An antibody Fv against dTDP-4-dehydrorhamnose 3,5-epimerase

The Fv covers a lysine-rich surface of this bacterial enzyme, formed by short stretches of strand, a loop near the N-terminus and a longer loop near the C-terminus. Nothing here has been measured: the structures and outcomes all come from computational prediction.

Target sequence: MKFKSLNISGVYKIIPKKLKDTRGFFLRNICEKILKKNKINFNVKQCNLSFNKKKFTFRGFHYSTNKHQENKILCVVNGKIENHIIDLRKNSKTFLKKTKVILDSKNNNLIYIPSGCANGFLTLENDTLVHYYMDNFFSENSKVYKGFRFDDPLFTIKFRKQPLIISKKDKEYKNITLY

Starting Fv: VH: DVQLQESGPSLVKPSQTLSLTCSVTGDDVGLGMWSWIRKFPGNRLEYMGYVYFSGRTRYNPSLKSRISITRDTSKNQYYLDLNSVTTEDTATYYCANGDLEYWGQGTLVTVSA VL: DIVLTQSPATLSVTPGNSVSLSCRASQSVSDNLHWYQQKSHESPRLLIKYVSERASGIPSRFRGRGRGTRFRLSINSVETEDFGMYFCQQDVGDLDTFGGGTKLEIK

In silico complex, binder last:
């Protein structure tokens, strides 16, 4: 299992080691021991599935406030996504940096996203199943969660294709305000 | 499969506007990101800019206000206009999709009196 | 804004030998670094996307590696069809940029 730093501090692409034979492959998707050895304290508290029937479905941009720490690890069980991350941690040396990572069921890569980074993904295939892990429980206090529009002019995110399916909630976000 | 084809003049006089068309088949110009790139005689590639599905454009600062990239979604085409050309704009011009996986064949444009 | 510097500018090699081409970025591009081949009278062809993923139909003798600001393209056992120009390209900035290229030529 390899950990690759990206251009946002604390964001890692995780490349699992596949053990292949005539039946297929085996890999460790999440292992607390391996994560800790690589200086990532991530204790899984909640796992979620996001099923996306149609390609070009967008979810995001979402982040949690500093009052609710919630690190995430995402992978794609079936299909393909264009995953976008923006660093909104004001004290980060990479504040406002953005990155794009392709995750799919062929490469089985995962992405570690620290709390305070915004995340959004665009599906590139029908029937895309995203599986993600959180090291905290979903908070019932909705004020700890924030979002902003996919087309926010501050970030100029370059999507491969126009997002065609976006929830009402995600469409109703405003552009982000930074002070 | 996606195919792109450049068309336009092969010779342009200095100070005129270079205008090229990219015709796209196998994909929708209105839903993607579409690029223009050029290759100078010294084998240097320059990314010129793009038009985005929202209509947003971004241009290489070296080209500043000389460049315009537009599209016609009803014809499934997009266009390059480069104003006030000089002999230094002599290059092979390519259109390409947003992730630069599919390229046109390229068209050589010579800027000469 | 992101400058990609390729070295060497020209690399002469006898077919059958292996080579390594370098690309250095002026700032981190994460894994958004791609490699293109351009033979004489042809359009650029995508070889490697996202540092190490070979594009469809690309022979396994082409391998990419690197991260952040330093990247390499390796060609094991160069074949006569491999001669031409090689470019790296990044897509993390507002605009894509290309490296200056490496010409791979027969020794």
């Amino acid at each position: 299992m390899k950990f690759k730093s990206l251009n946002i501090s604390g964001v890692y692409k995780i490349i699992p080691k596949k053990l292949k034979d005539t039946r297929g492959f085996f890999l460790r998707n999440i292992c607390e021991k391996i994560l800790k050895k690589n200086k990532i304290n991530f204790n899984v508290k909640q796992c979620n599935l996001s099923f996306n029937k149609k390609k070009f479905t967008f979810r995001g941009f979402h982040y949690s406030t500093n009052k609710h720490q919630e690190n995430k690890i995402l992978c794609v069980v079936n299909g393909k996504i264009e995953n976008h991350i923006i660093d909104l941690r004001k004290n980060s040396k990479t504040f406002l940096k953005k990155t794009k990572v392709i995750l799919d069921s062929k490469n089985n890569n995962l992405i570690y996203i620290p709390s305070g980074c915004a995340n959004g993904f665009l599906t590139l295939e029908n029937d895309t199943l995203v599986h993600y892990y959180m090291d905290n429980f979903f908070s019932e206090n909705s004020k700890v969660y924030k979002g902003f529009r996919f087309d926010d002019p501050l970030f100029t995110i370059k999507f491969r294709k126009q997002p065609l399916i976006i929830s009402k909630k995600d469409k109703e976000y405003k552009n982000i305000t930074l002070y | 499969d996606v195919q792109l084809q450049e068309s336009g003049p092969s010779l342009v006089k200095p100070s005129q506007t270079l205008s090229l068309t990219c015709s796209v088949t196998g994909d929708d110009v209105g839903l993607g990101m579409w690029s223009w790139i050029r290759k100078f005689p010294g084998n240097r590639l320059e990314y010129m800019g793009y038009v985005y599905f929202s209509g947003r454009t971004r241009y290489n600062p070296s080209l500043k206000s000389r460049i315009s990239i537009t599209r016609d979604t009803s014809k499934n085409q997009y266009y390059l206009d480069l104003n006030s050309v000089t002999t230094e704009d002599t290059a092979t011009y390519y259109c390409a999709n947003g992730d630069l996986e599919y390229w046109g064949q390229g068209t050589l444009v010579t800027v000469s009196a | 804004d992101i400058v990609l510097t390729q070295s060497p500018a020209t690399l002469s090699v006898t077919p059958g030998n292996s080579v390594s081409l370098s690309c250095r970025a002026s700032q981190s591009v994460s894994d958004n670094l791609h490699w293109y081949q351009q033979k004489s009278h042809e359009s650029p062809r995508l070889l490697i996307k996202y540092v190490s993923e070979r594009a469809s139909g690309i022979p396994s003798r082409f391998r990419g590696r690197g991260r952040g600001t330093r990247f390499r393209l390796s060609i094991n056992s160069v074949e006569t069809e491999d001669f031409g120009m090689y470019f790296c390209q990044q897509d993390v900035g507002d605009l894509d940029t290309f490296g200056g290229g490496t010409k791979l030529e027969i020794k």

Numbering is sequential along each chain, with no antibody scheme applied. Binder residues are labelled heavy-chain or light-chain. Each variant is built on, and compared with, the baseline, meaning the best design so far.

(1) Light-chain D91L replaces a CDR-L3 aspartate that forms a salt bridge with target K100 and a hydrogen bond from its backbone to target K158. Predicted affinity falls sharply, and the baseline stands. The leucine only grazes target K158, and neighboring contacts go too, including the hydrogen bond from heavy-chain R56 to the target I157 backbone. Leucine cannot balance a lysine's charge, which probably explains the loss.

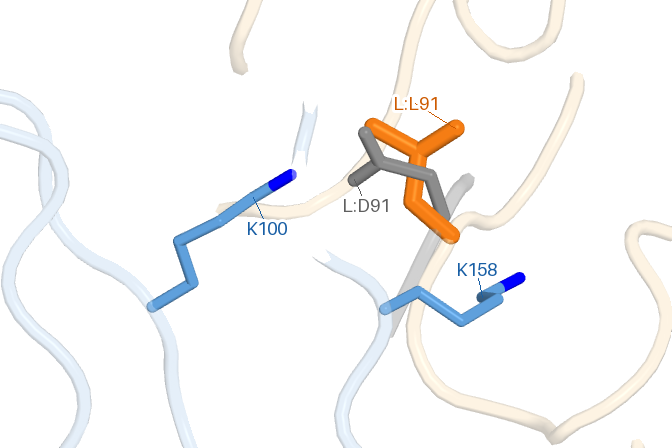
Light-chain D91L beside target K100 and K158, with the old side chain gray, the new one orange and target residues blue. The close-ups each come from a single predicted structure, whose polar contacts are dashed; a bond that most other predictions lack is treated as absent in the text.

(2) Heavy-chain D99E lengthens a CDR-H3 side chain that pairs with target R160. Modelled recognition is better, and this variant becomes the baseline. Glutamate keeps the salt bridge and also lies against the arginine. The extra methylene seems to improve the fit enough to outweigh a closer approach to the like-charged target E82 and the loss of hydrogen bonds from light-chain N32 and D91.

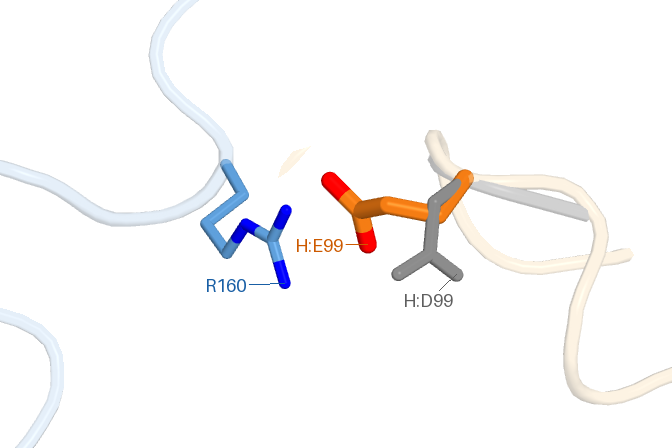
Heavy-chain D99E with target R160.

(3) Heavy-chain G32A/M33Y accompanies light-chain L95I. In CDR-H1, the glycine skims target R160 and the methionine rests on target K158; the CDR-L3 leucine has no lasting contact. The combination strengthens the predicted interaction, and all three are carried forward. The tyrosine spreads across target K158, F159 and R160, while alanine and isoleucine add little contact. A broad ring suits the long hydrocarbon stems of lysine and arginine, although its contribution is not isolated.

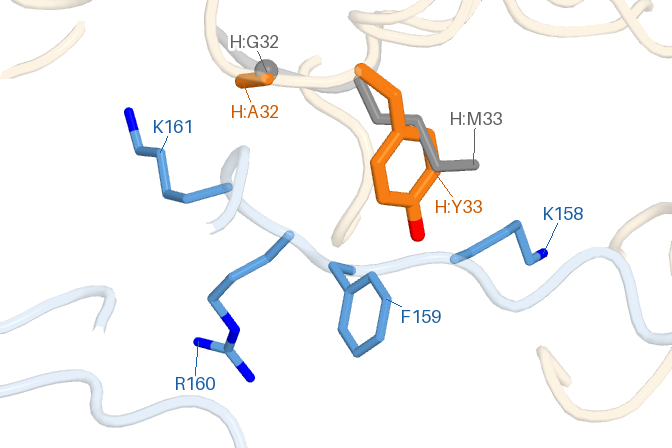
Heavy-chain M33Y and G32A with target K158, F159, R160 and K161.

(4) Heavy-chain R58I is combined with light-chain Y50K/D91S. The CDR-H2 arginine brushes target T156, the CDR-L2 tyrosine lies on target K100 and I102, and the aspartate pairs with K100. The variant looks like a weaker binder in the model and is set aside. Isoleucine and serine make no stable contact, and the new lysine hydrogen-bonds to the target K100 backbone. Removing an acid and adding a base beside that lysine is plausibly unfavorable, despite a new salt bridge from heavy-chain E101 to target R160.

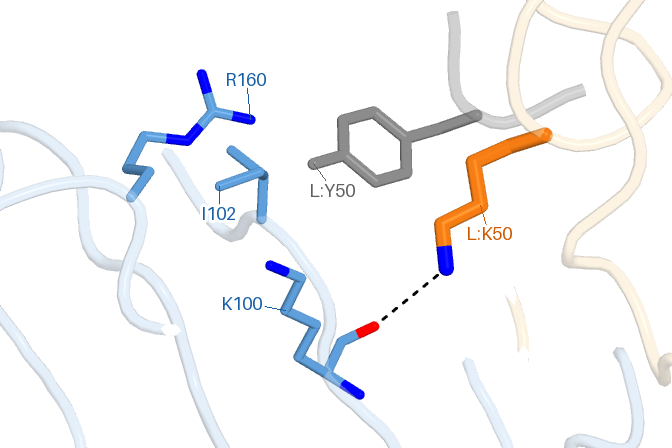
Light-chain Y50K with target K100, I102 and R160.

(5) Heavy-chain L31T/Y52F comes with light-chain V51A. The CDR-H1 leucine contacts target Q162 through both packing and a backbone hydrogen bond. The CDR-H2 tyrosine rests on target K158 and hydrogen-bonds to the backbone of I157 and F159, while the valine has no regular partner. The set is dropped, with binding predicted to be worse. Threonine keeps the backbone bond and trades packing for a hydrogen bond to target K161. Phenylalanine still touches target K158 but lacks the hydroxyl needed to hold the backbone, a likely cost.

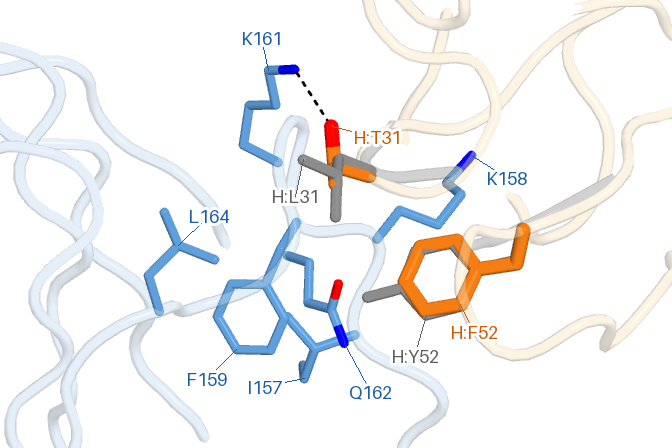
Heavy-chain L31T and Y52F with target I157, K158, F159, K161, Q162 and L164.

(6) Light-chain S30G removes a CDR-L1 side chain that touches target L6 and hydrogen-bonds to N7 and T99. With it applied, binding is expected to strengthen, giving a new baseline. Glycine makes only faint contact, but light-chain N32 and Y50 gain hydrogen bonds to target K100. A smaller, more flexible residue may let the neighboring loops settle better.

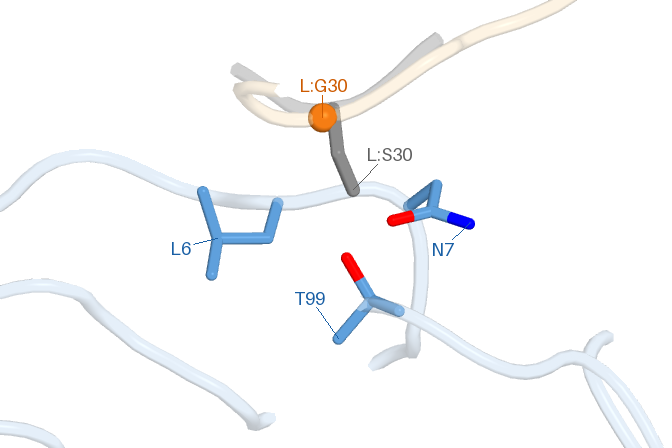
Light-chain S30G with target L6, N7 and T99.

(7) Heavy-chain Y52R is joined by light-chain S28T/V51L. The tyrosine holds the target I157–F159 segment, the CDR-L1 serine rests on target N7, and the valine grazes target K4. Computed affinity drops steeply, so the baseline is kept. Threonine and leucine repeat the old contacts, whereas arginine retains only the bond to target I157. Heavy-chain R56 loses its hold, and light-chain D31 loses its salt bridge to target K4. A flexible cation is probably a poor substitute for a ring lying on a lysine.

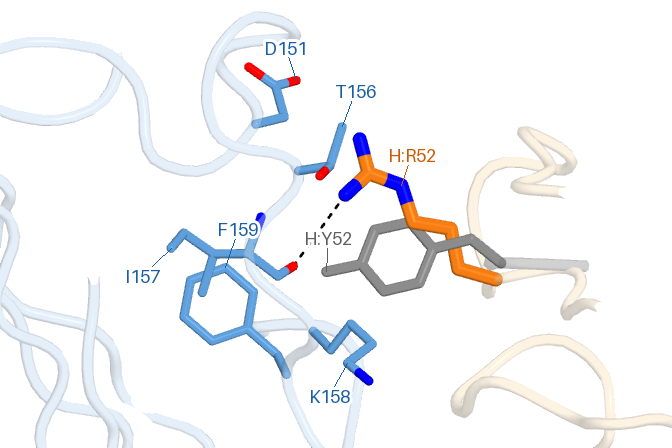
Heavy-chain Y52R with target D151, T156, I157, K158 and F159.

(8) Heavy-chain Y52H changes the same tyrosine, now with light-chain V92F/D96Y in CDR-L3. The valine lightly touches target N7, K98 and T99, and the aspartate pairs with target K158. Predicted recognition is much poorer, and none is retained. Histidine reaches target T156 and the I157 backbone but misses F159, and heavy-chain R56 shifts toward target D151 and P153. Phenylalanine meets target N7, and the new tyrosine lies on K158 without balancing its charge. The lost backbone bond and salt bridge could both contribute.

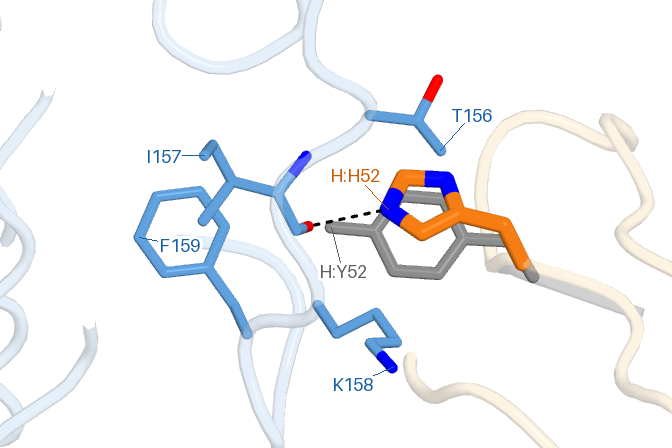
Heavy-chain Y52H with target T156, I157, K158 and F159.

(9) Heavy-chain G30T adds a side chain where CDR-H1 just skims target Q162. It leaves the modelled interaction about the same, and glycine stays. Threonine touches just as lightly, suggesting a position at the rim of the interface.

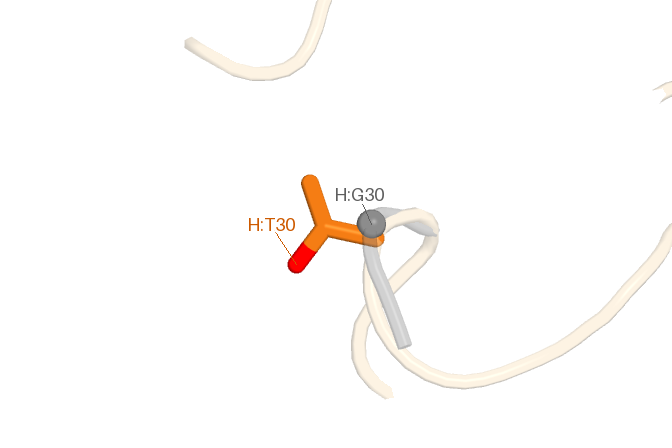
Heavy-chain G30T, with no target residue close enough to be drawn.

(10) Heavy-chain G30L/Y50W/R58H alters that glycine and two CDR-H2 residues, which rest on target K158 and T156 respectively. The variant looks like a poorer binder in the prediction and is not adopted. Leucine remains peripheral and tryptophan still meets target K158, but histidine scarcely reaches T156, and heavy-chain R56 lets go of target T156 and I157. The CDR-H2 substitutions may disturb that arginine, though their effects are not separated.

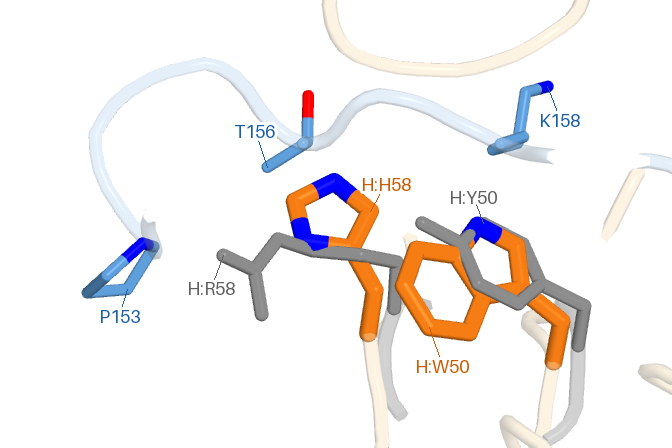
Heavy-chain Y50W and R58H with target P153, T156 and K158.

(11) Heavy-chain L31F is paired with light-chain S28G/V92L. The leucine contacts target Q162, the serine rests on target N7, and the valine grazes target N7, K98 and T99. The set is kept as the new baseline, with binding predicted to improve. Phenylalanine extends to target L164, glycine eases off N7, and the new leucine lies against K98. Light-chain D91 and G93 gain backbone hydrogen bonds to target K158, while light-chain Q27 and Y50 lose bonds to target K97 and K100. CDR-L3 may be better seated overall.

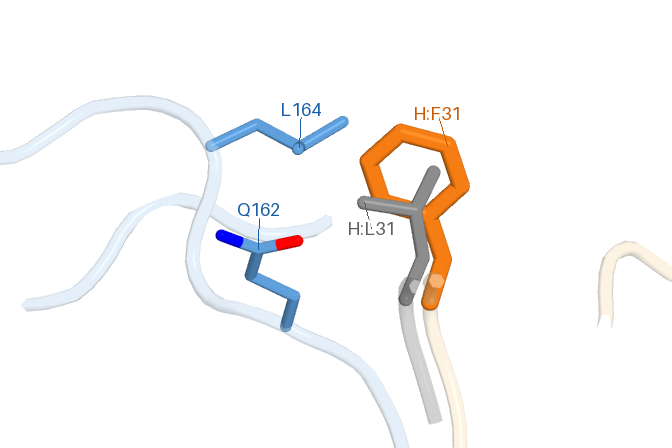
Heavy-chain L31F with target Q162 and L164.

(12) Heavy-chain F31L reverts the phenylalanine lying on target Q162 and L164. Binding is expected to persist essentially unchanged, and the baseline keeps phenylalanine. Leucine gives up target L164 but preserves both kinds of contact with Q162. The preceding gain therefore probably owes more to the light-chain substitutions.

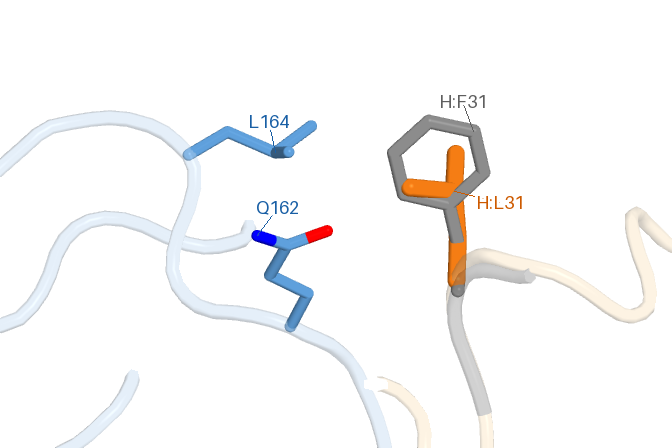
Heavy-chain F31L with target Q162 and L164.

(13) Light-chain Y50H shrinks a ring that covers target K100 and I102 and now hydrogen-bonds to target R160. Predicted affinity is maintained, and tyrosine stays. Histidine keeps only the contact with target I102, so the others appear to add little.

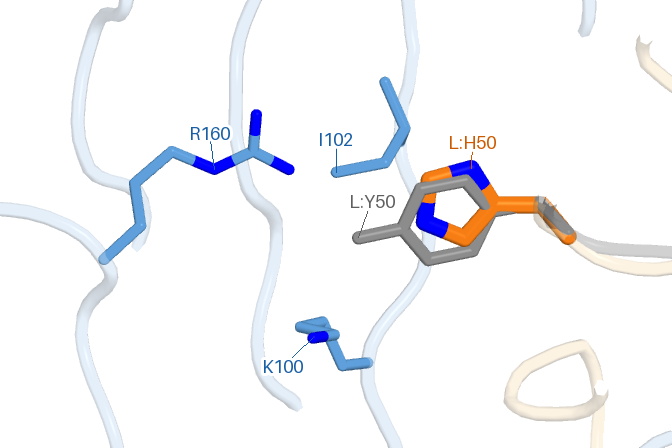
Light-chain Y50H with target K100, I102 and R160.

(14) Heavy-chain Y50Q/R56Q is combined with light-chain G30Y. The tyrosine rests on target K158, the arginine holds target T156 and the I157 backbone, and the glycine skims target L6, N7 and T99. Modelled recognition is far poorer, and the baseline stands. No reliable binding arrangement emerges, so new contacts cannot be assigned. Weakened CDR-H2 contacts and crowding in CDR-L1 are both possible causes.

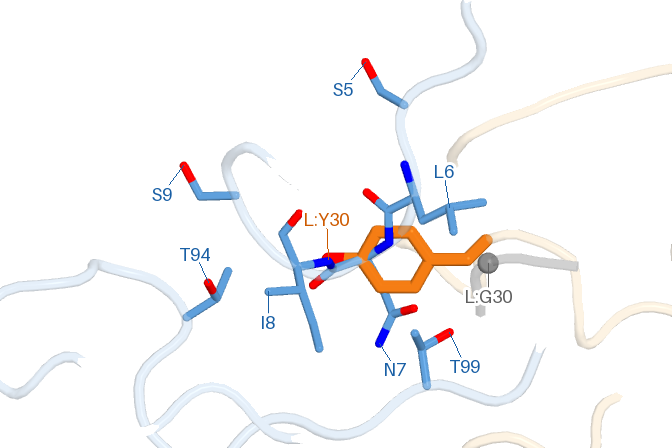
Light-chain G30Y, laid onto the earlier design's pose, with target S5, L6, N7, I8, S9, T94 and T99.

The best design is variant 11, carrying heavy-chain L31F/G32A/M33Y/D99E and light-chain S28G/S30G/V92L/L95I. It is predicted to bind far better than the starting Fv, with a confidently modelled interface.

Final Fv: VH: DVQLQESGPSLVKPSQTLSLTCSVTGDDVGFAYWSWIRKFPGNRLEYMGYVYFSGRTRYNPSLKSRISITRDTSKNQYYLDLNSVTTEDTATYYCANGELEYWGQGTLVTVSA VL: DIVLTQSPATLSVTPGNSVSLSCRASQGVGDNLHWYQQKSHESPRLLIKYVSERASGIPSRFRGRGRGTRFRLSINSVETEDFGMYFCQQDLGDIDTFGGGTKLEIK

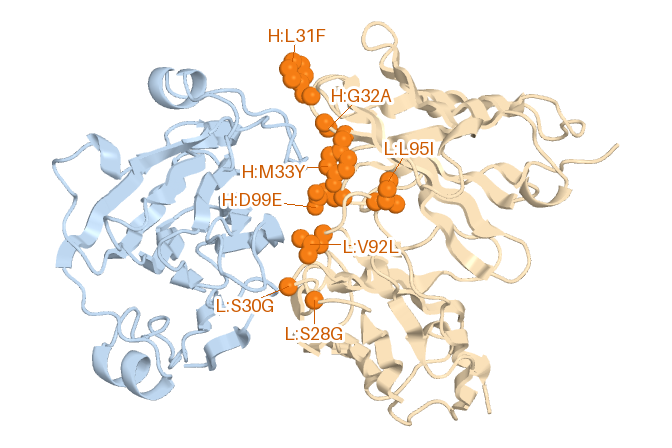
The final complex, with the target pale blue, the binder pale orange and side chains that differ from the start as orange spheres.

The predictions favor a binder that meets this basic surface with acids. Light-chain D91 pairs with target K100, and heavy-chain position 99 does better with glutamate than aspartate against target R160. Light-chain D31, D94 and D96 and heavy-chain D27 pair with further target lysines.

Along the target T156–P163 loop, the models favor aromatic cover from heavy-chain Y33, Y50, Y52 and F53, with Y52 and R56 hydrogen-bonding to the exposed backbone. Every weaker variant loses the R56 bond or replaces that residue. On the light-chain side, glycine is preferred at position 30, and G28 with L92 appears helpful. Heavy-chain positions 30 and 31 and light-chain position 50 tolerate some variation. The predictions argue against removing the acid facing target K100 and, less directly because other substitutions came along, against replacing heavy-chain Y52, disturbing heavy-chain R56 or adding bulk at light-chain position 30.